Mutations in a nanobody designed against a carboxymuconolactone decarboxylase-like protein

The target was a bacterial carboxymuconolactone decarboxylase-like domain-containing protein.

Target sequence: MTSDRYQKGIKKIQQLTQSPDDNPTGFMDIGEGFSDIAPDLEKYVVEFAFGDIYSRPGLDDKLKVLTTITALVAQGKPQIEMHIKTGLSVGLTPEEIVGCIMHLIVYVGFPSALNALKVAQKVFREQGITVTSPED

Starting nanobody, numbered sequentially rather than by an antibody scheme: DVQLVESGGGLVQAGGSLGLSCAASGTLFRFNTMGWYRQAPGKQREMVATSTRDGYTNYADSAKGRFTISRDNAKNTVYLQMNSLKPEDTAVYYCNYEEESLFLEPQAYWGQGTQVTVSS

The two are predicted to dock like this:
Amino acid sequence: MTSDRYQKGIKKIQQLTQSPDDNPTGFMDIGEGFSDIAPDLEKYVVEFAFGDIYSRPGLDDKLKVLTTITALVAQGKPQIEMHIKTGLSVGLTPEEIVGCIMHLIVYVGFPSALNALKVAQKVFREQGITVTSPED
Amino acid sequence: DVQLVESGGGLVQAGGSLGLSCAASGTLFRFNTMGWYRQAPGKQREMVATSTRDGYTNYADSAKGRFTISRDNAKNTVYLQMNSLKPEDTAVYYCNYEEESLFLEPQAYWGQGTQVTVSS
Repeated sequence: MTSDRYQKGIKKIQQLTQSPDDNPTGFMDIGEGFSDIAPDLEKYVVEFAFGDIYSRPGLDDKLKVLTTITALVAQGKPQIEMHIKTGLSVGLTPEEIVGCIMHLIVYVGFPSALNALKVAQKVFREQGITVTSPED
Repeated sequence: DVQLVESGGGLVQAGGSLGLSCAASGTLFRFNTMGWYRQAPGKQREMVATSTRDGYTNYADSAKGRFTISRDNAKNTVYLQMNSLKPEDTAVYYCNYEEESLFLEPQAYWGQGTQVTVSS
């Protein structure tokens, strides 16, 4: 038995990751690792983060993921790698991702932006993506 | 934690073929990149081939056309088919597992390595 919020959360995660698996083991990579001390954690992530927050109307998935990438660049979090992949999945172009990181230099500084570009470069190389230089 | 069990190494004559496999077990991440790296004596470890869960593959120039990486996501196992082997392919081959997560800080895991020796 799963709630409507849970089912909505699973559907949103599948949309964000383009995964066809309805019952993925380790799908969230946070609930199973802590089931001995926080057995309800997976439910909160699926229902609240994805069923509620990611599913809020008014901001499409491209903009939601770009917002997440922006926050992670500023924080310097290595989780940014999976969110860059998610951004490509939901239709962000490599140029939009690079443009976002470049735009952030004036607010987060070169070290944070360069670290993020290194992660983006890794993802693009893994996926065989060539970035076109921006045109004026 | 993730445990990696490698198999398939050995001695082969130049021009021959070998298949390597690596099975991952433990607390696995749904999204991960698995791959093969190698280290010859006196040299640095280098990437040979990688495969994402979604089927993206990446090869070192030295492996292209001769080596094929594949994976079985249901078994959490990655394979490296090595054809047309050369003496310069002689190395210890290491399985690599890199976690990918929306929330947790990702970690990387390595196998103990399997020796591949290509005789002339």

All structures and binding effects described here were computed, not measured.

The first mutant carried L102F in CDR3, where the leucine lay against target F50, M82 and H83 and made a backbone hydrogen bond to H83. Predicted affinity improved, and the mutant became the running best. The phenylalanine kept these contacts and also reached target T17, suggesting that its ring filled this largely hydrophobic site more completely.

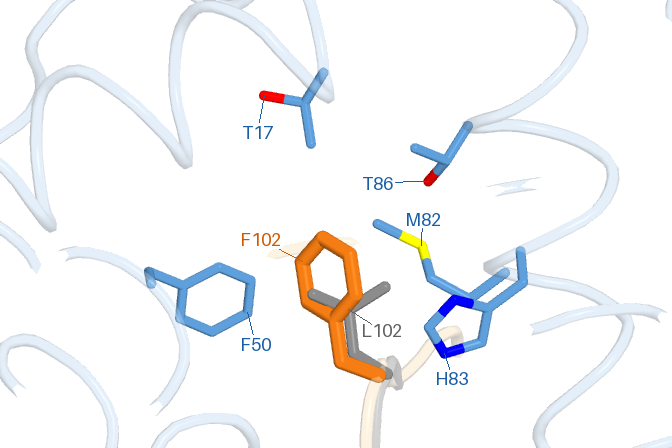
L102F beside target T17, F50, M82 and H83, with the old side chain gray, the new one orange and target residues blue. Each close-up shows one of several predicted models, with close polar atoms joined by dashes; only those that persist from model to model count as bonds in the text.

The next mutant combined F29N in CDR1 with N58Y in CDR2. F29 touched target M28 and D29, while N58 touched target E126 and hydrogen-bonded to the R125 backbone. According to the model, the pair likely had little effect on binding, and it was not kept. N29 made a backbone hydrogen bond to target D29, and Y58 rested against target R125 and E126, possibly offsetting the lost contacts.

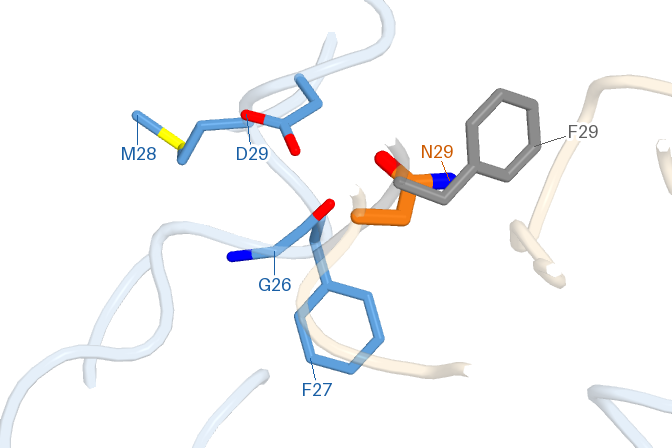
F29N beside target G26, F27, M28 and D29.

F29I was paired with F103M in CDR3. F29 contacted target M28 and D29, and F103 met target V45 and F50, with a backbone hydrogen bond to Q79. Of the two designs, the running best was the better predicted binder. M103 retained the old contacts, but I29 had no stable partner and the nanobody shifted. Losing either aromatic ring may have loosened the fit.

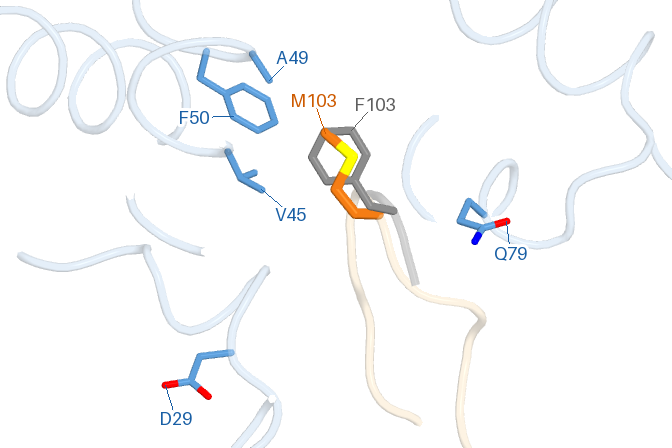
F103M beside target V45, A49, F50 and Q79.

F29N was then tested alone, removing the ring that lay against target M28 and D29. Predicted binding persisted essentially unchanged, and the running best stayed. N29 only grazed target G26, F27 and D29, so the ring appeared dispensable. The result also implied that N58Y had been roughly neutral.

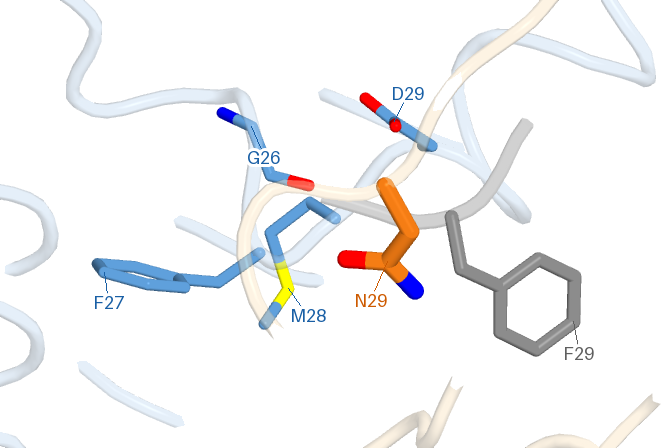
F29N with target residues G26 to D29.

Another mutant joined F29P, at the same contact with target M28 and D29, to P106S, which replaced a CDR3 proline resting on target P78. It was predicted to be a far worse binder than the running best. The model could not place it reliably, leaving no contacts to interpret. Adding a proline to one loop or removing it from another may have altered the backbone shape.

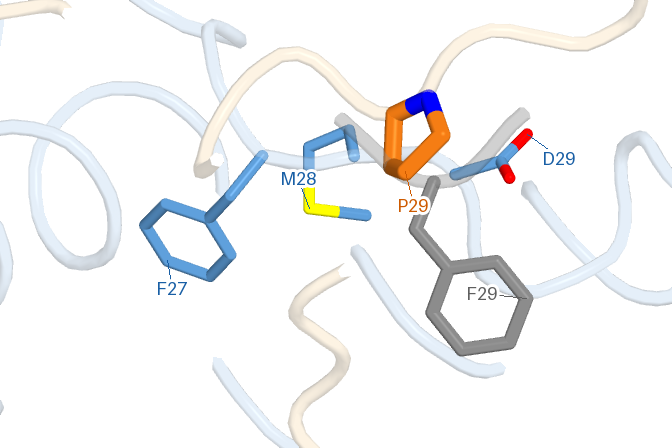
F29P beside target F27, M28 and D29.

F29S and F31D replaced two CDR1 rings, the first touching target M28 and D29 and the second target T17 and M82. Predicted affinity was severely compromised, and no dependable binding arrangement emerged. Since position 29 had tolerated a polar asparagine, the likelier cause was a charge replacing the ring beside target M82, although F31D was not tested alone.

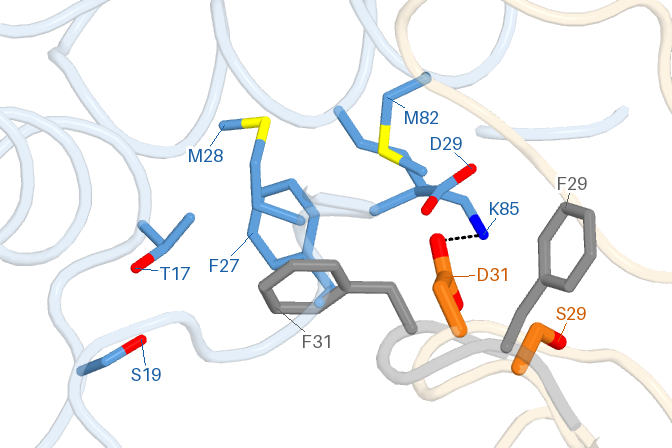
F31D and F29S with target T17, M28, D29 and M82.

F102Y and F103R altered the adjacent CDR3 rings that shared target F50, with F102 also touching target T17, M82 and H83, and F103 touching target V45. The model indicated that the pair likely diminished binding greatly, and it gave no trustworthy placement. A hydroxyl or a positive charge may have been costly to bury in this patch.

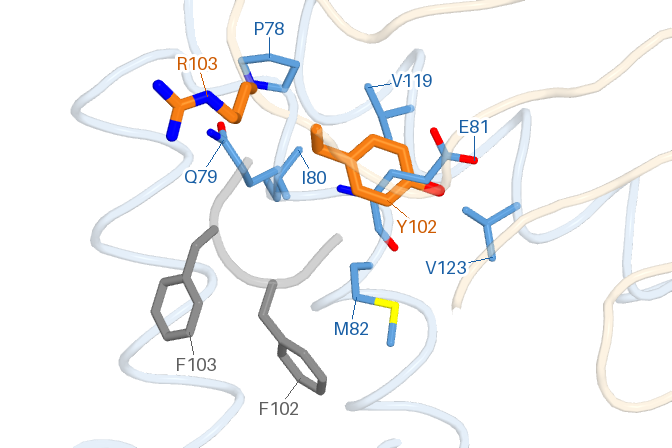
F102Y and F103R laid onto the earlier design's pose, with target P78 to M82, V119 and V123.

L28E in CDR1 came with L104V in CDR3. L28 only brushed target G26, F27 and M28, whereas L104 sat against target M28 and F34. Between this mutant and the running best, the prediction strongly favored the running best. The mutant's position on the target was uncertain. Valine may have been too short for the hydrophobic contact, or the glutamate unwelcome near an acidic stretch of the target.

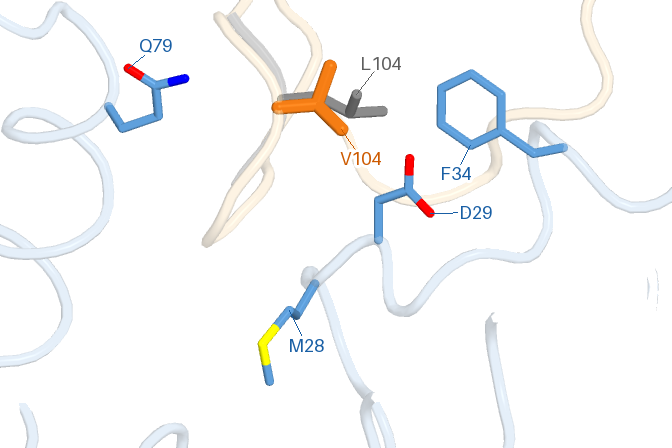
L104V beside target M28, D29, F34 and Q79.

S101K replaced a CDR3 serine that lightly touched target D29, Q79 and M82. Predicted binding deteriorated sharply, and the complex could not be modelled with confidence. The serine's sparse contacts did not explain the loss, though there may have been no room for a long, charged side chain.

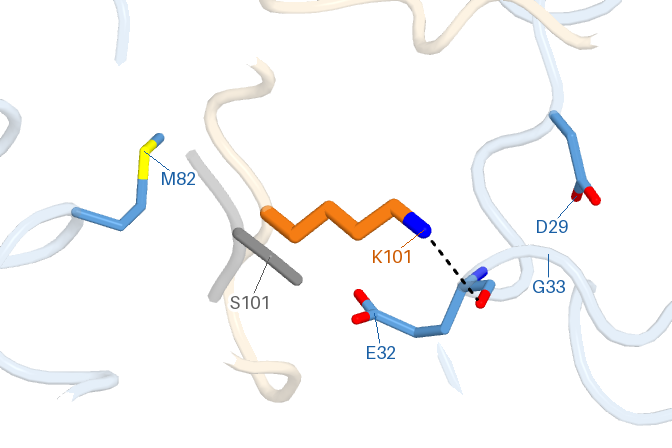
S101K beside target D29, E32, G33 and M82.

F102H and F103Y put different aromatic rings at the positions that together covered target T17, V45, F50, M82 and H83. The mutant was computed to bind far more weakly than the running best, with no reliable placement. Aromatic character alone thus seemed insufficient, and added polarity at one or both positions was a plausible cause.

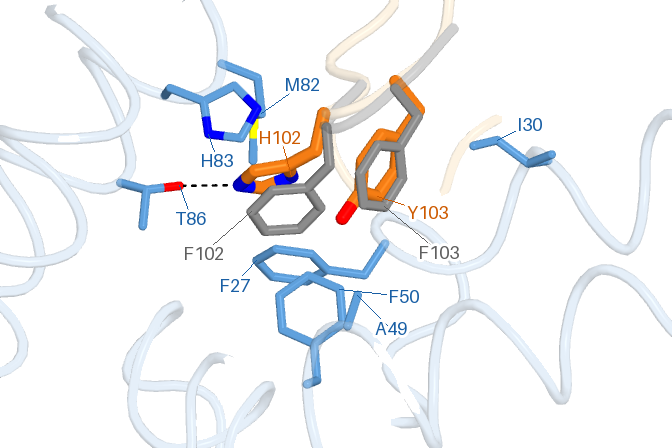
F102H and F103Y with target F27, A49, F50, M82 and H83.

L28N was combined with R53P in CDR2. L28 skimmed target G26 to M28, and R53 formed a salt bridge with target D22. Predicted affinity was heavily compromised. Neither new residue held a lasting contact, the nanobody shifted, and its T27 and F29 lost their contacts with the target. The missing salt bridge, a proline-distorted loop or the loss of the leucine could each have contributed.

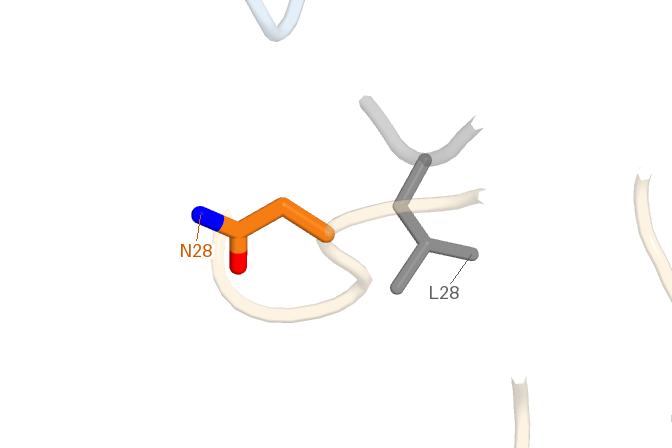
L28N with the old binder laid onto the new pose and no target residue close enough to draw.

N58A and E100A shortened side chains in CDR2 and CDR3. N58 contacted target R125 and E126, while E100 formed a salt bridge with target K85 but also lay near target E81 and E126. By the model's account, the pair likely enhanced binding, and this mutant became the running best. A58 still touched target E126, and A100 met target M82. Nanobody R30 gained a hydrogen bond to target S19 and a salt bridge with target D21, and nanobody T33 hydrogen-bonded to target E126. Reduced repulsion may have outweighed the lost salt bridge, but neither mutation was isolated.

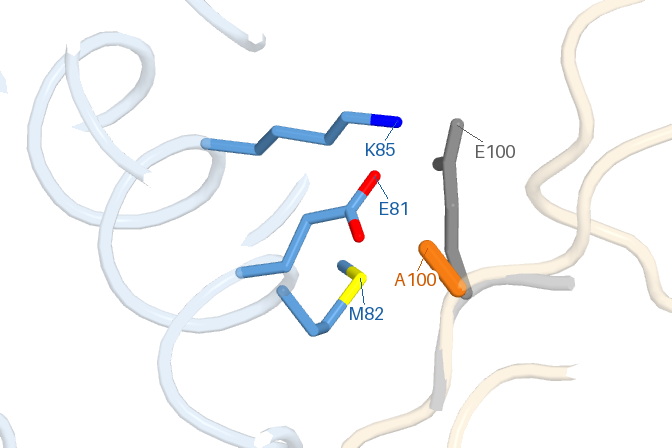
E100A beside target E81, M82 and K85.

R30K changed the CDR1 arginine that bonded to target S19 and D21 and lay against target P24 and F27. Neither design was clearly the better predicted binder, so arginine was retained. The lysine lost both polar interactions and touched target D22 and F27, suggesting that those particular bonds were not essential.

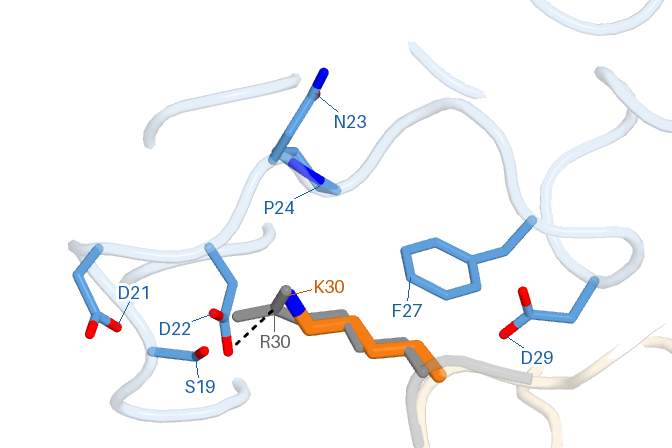
R30K beside target S19, D21, D22, P24 and F27.

F29N was next paired with T33V, also in CDR1. F29 touched target M28 and D29, and T33 both touched and hydrogen-bonded to target E126. Predicted binding improved, making this the running best. N29 scarcely reached target D29, V33 stayed against target E126 without the hydrogen bond, and nanobody A100 and P106 gained contact with target E81. The earlier neutrality of F29N pointed toward T33V or the combination, but the contacts offered no clear explanation.

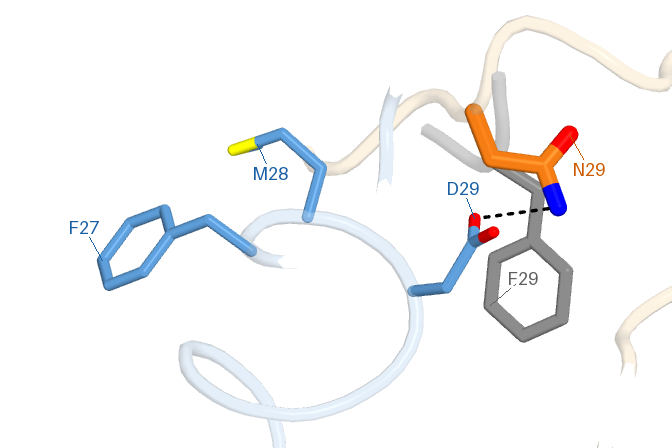
F29N beside target F27, M28 and D29.

T57V in CDR2 accompanied F102V. T57 grazed target E126, while F102 occupied the site formed by target T17, F50, M82 and H83. The mutant was predicted to be a much poorer binder than the running best. V57 remained peripheral, whereas V102 kept target H83 but exchanged the other partners for target F27 and M28. Valine was probably too small for the original site, although a cost from T57V could not be excluded.

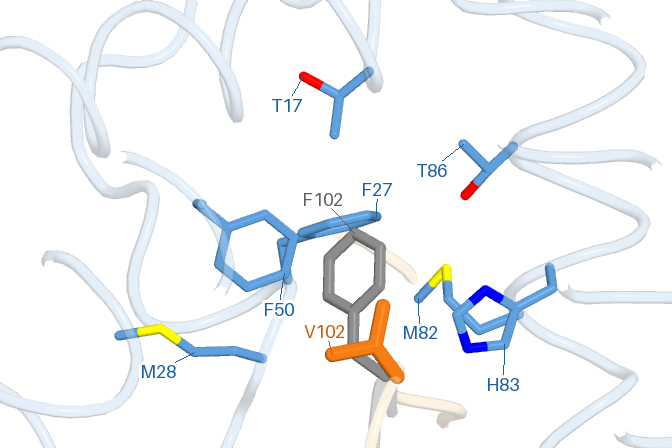
F102V beside target T17, F27, M28, F50, M82 and H83.

P106L replaced the CDR3 proline lying against target P78 and E81. Predicted affinity fell steeply. The leucine lost target P78 and made only glancing contact with target E81 and K122. Proline's compact ring or its backbone constraint probably mattered, consistent with the earlier mutant containing P106S.

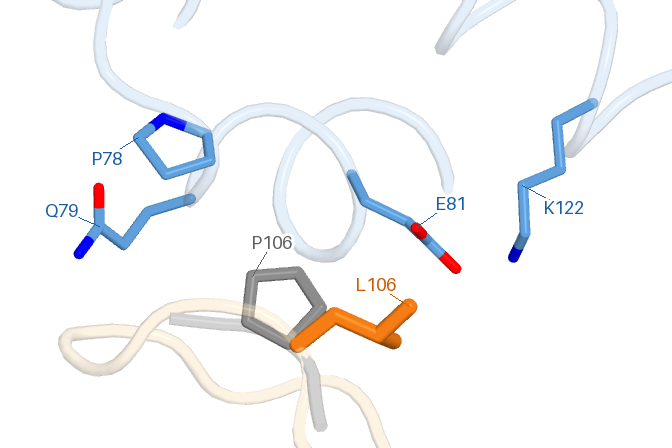
P106L beside target P78, Q79, E81 and K122.

A58N and A100T replaced two alanines, the first touching target E126 and the second target E81 and M82. The model suggested no appreciable effect on binding, and the alanines were kept. N58 touched target R125, while T100 preserved the alanine's contacts and hydrogen-bonded to target K85. This hinted that the earlier gain owed more to removing the charge at position 100 than to alanine at either site.

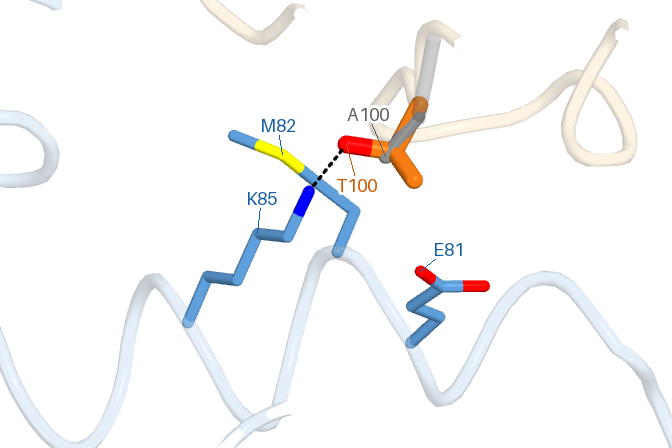
A100T beside target E81, M82 and K85.

The best design overall carried F29N, T33V, N58A, E100A and L102F. It was predicted to bind far better than the starting nanobody, and its interface was modelled with confidence.

Final sequence: DVQLVESGGGLVQAGGSLGLSCAASGTLNRFNVMGWYRQAPGKQREMVATSTRDGYTAYADSAKGRFTISRDNAKNTVYLQMNSLKPEDTAVYYCNYEEASFFLEPQAYWGQGTQVTVSS

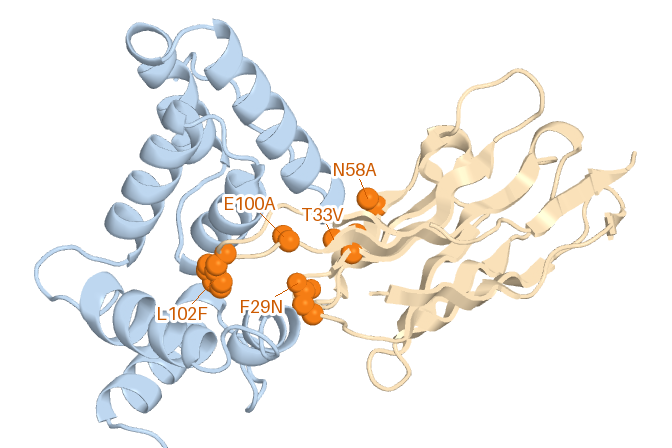
The whole final complex, with the target pale blue, the nanobody pale orange and side chains that differ from the start as orange spheres.

Against this target, the predictions favored a hydrophobic CDR3, with F102 against target T17, F50, M82 and H83, F103 against target V45 and F50, L104 against target F34, and P106 against target P78 and E81. In CDR1, F31 extended this surface over target T17 and M82. Single mutations supported phenylalanine at 102, proline at 106 and serine over lysine at 101, while the case for F31, F103 and L104 rested on paired mutations.

Around that core, the predictions favored a small, uncharged residue at nanobody position 100, near target E81 and E126, and accommodated valine at 33. They tolerated asparagine at 29, either arginine or lysine at 30, and varied side chains at 58. They disfavored mutants that made the core more polar, shrank its side chains, added or removed loop prolines, or put a polar residue at 28, although most of these changes were seen only in combination.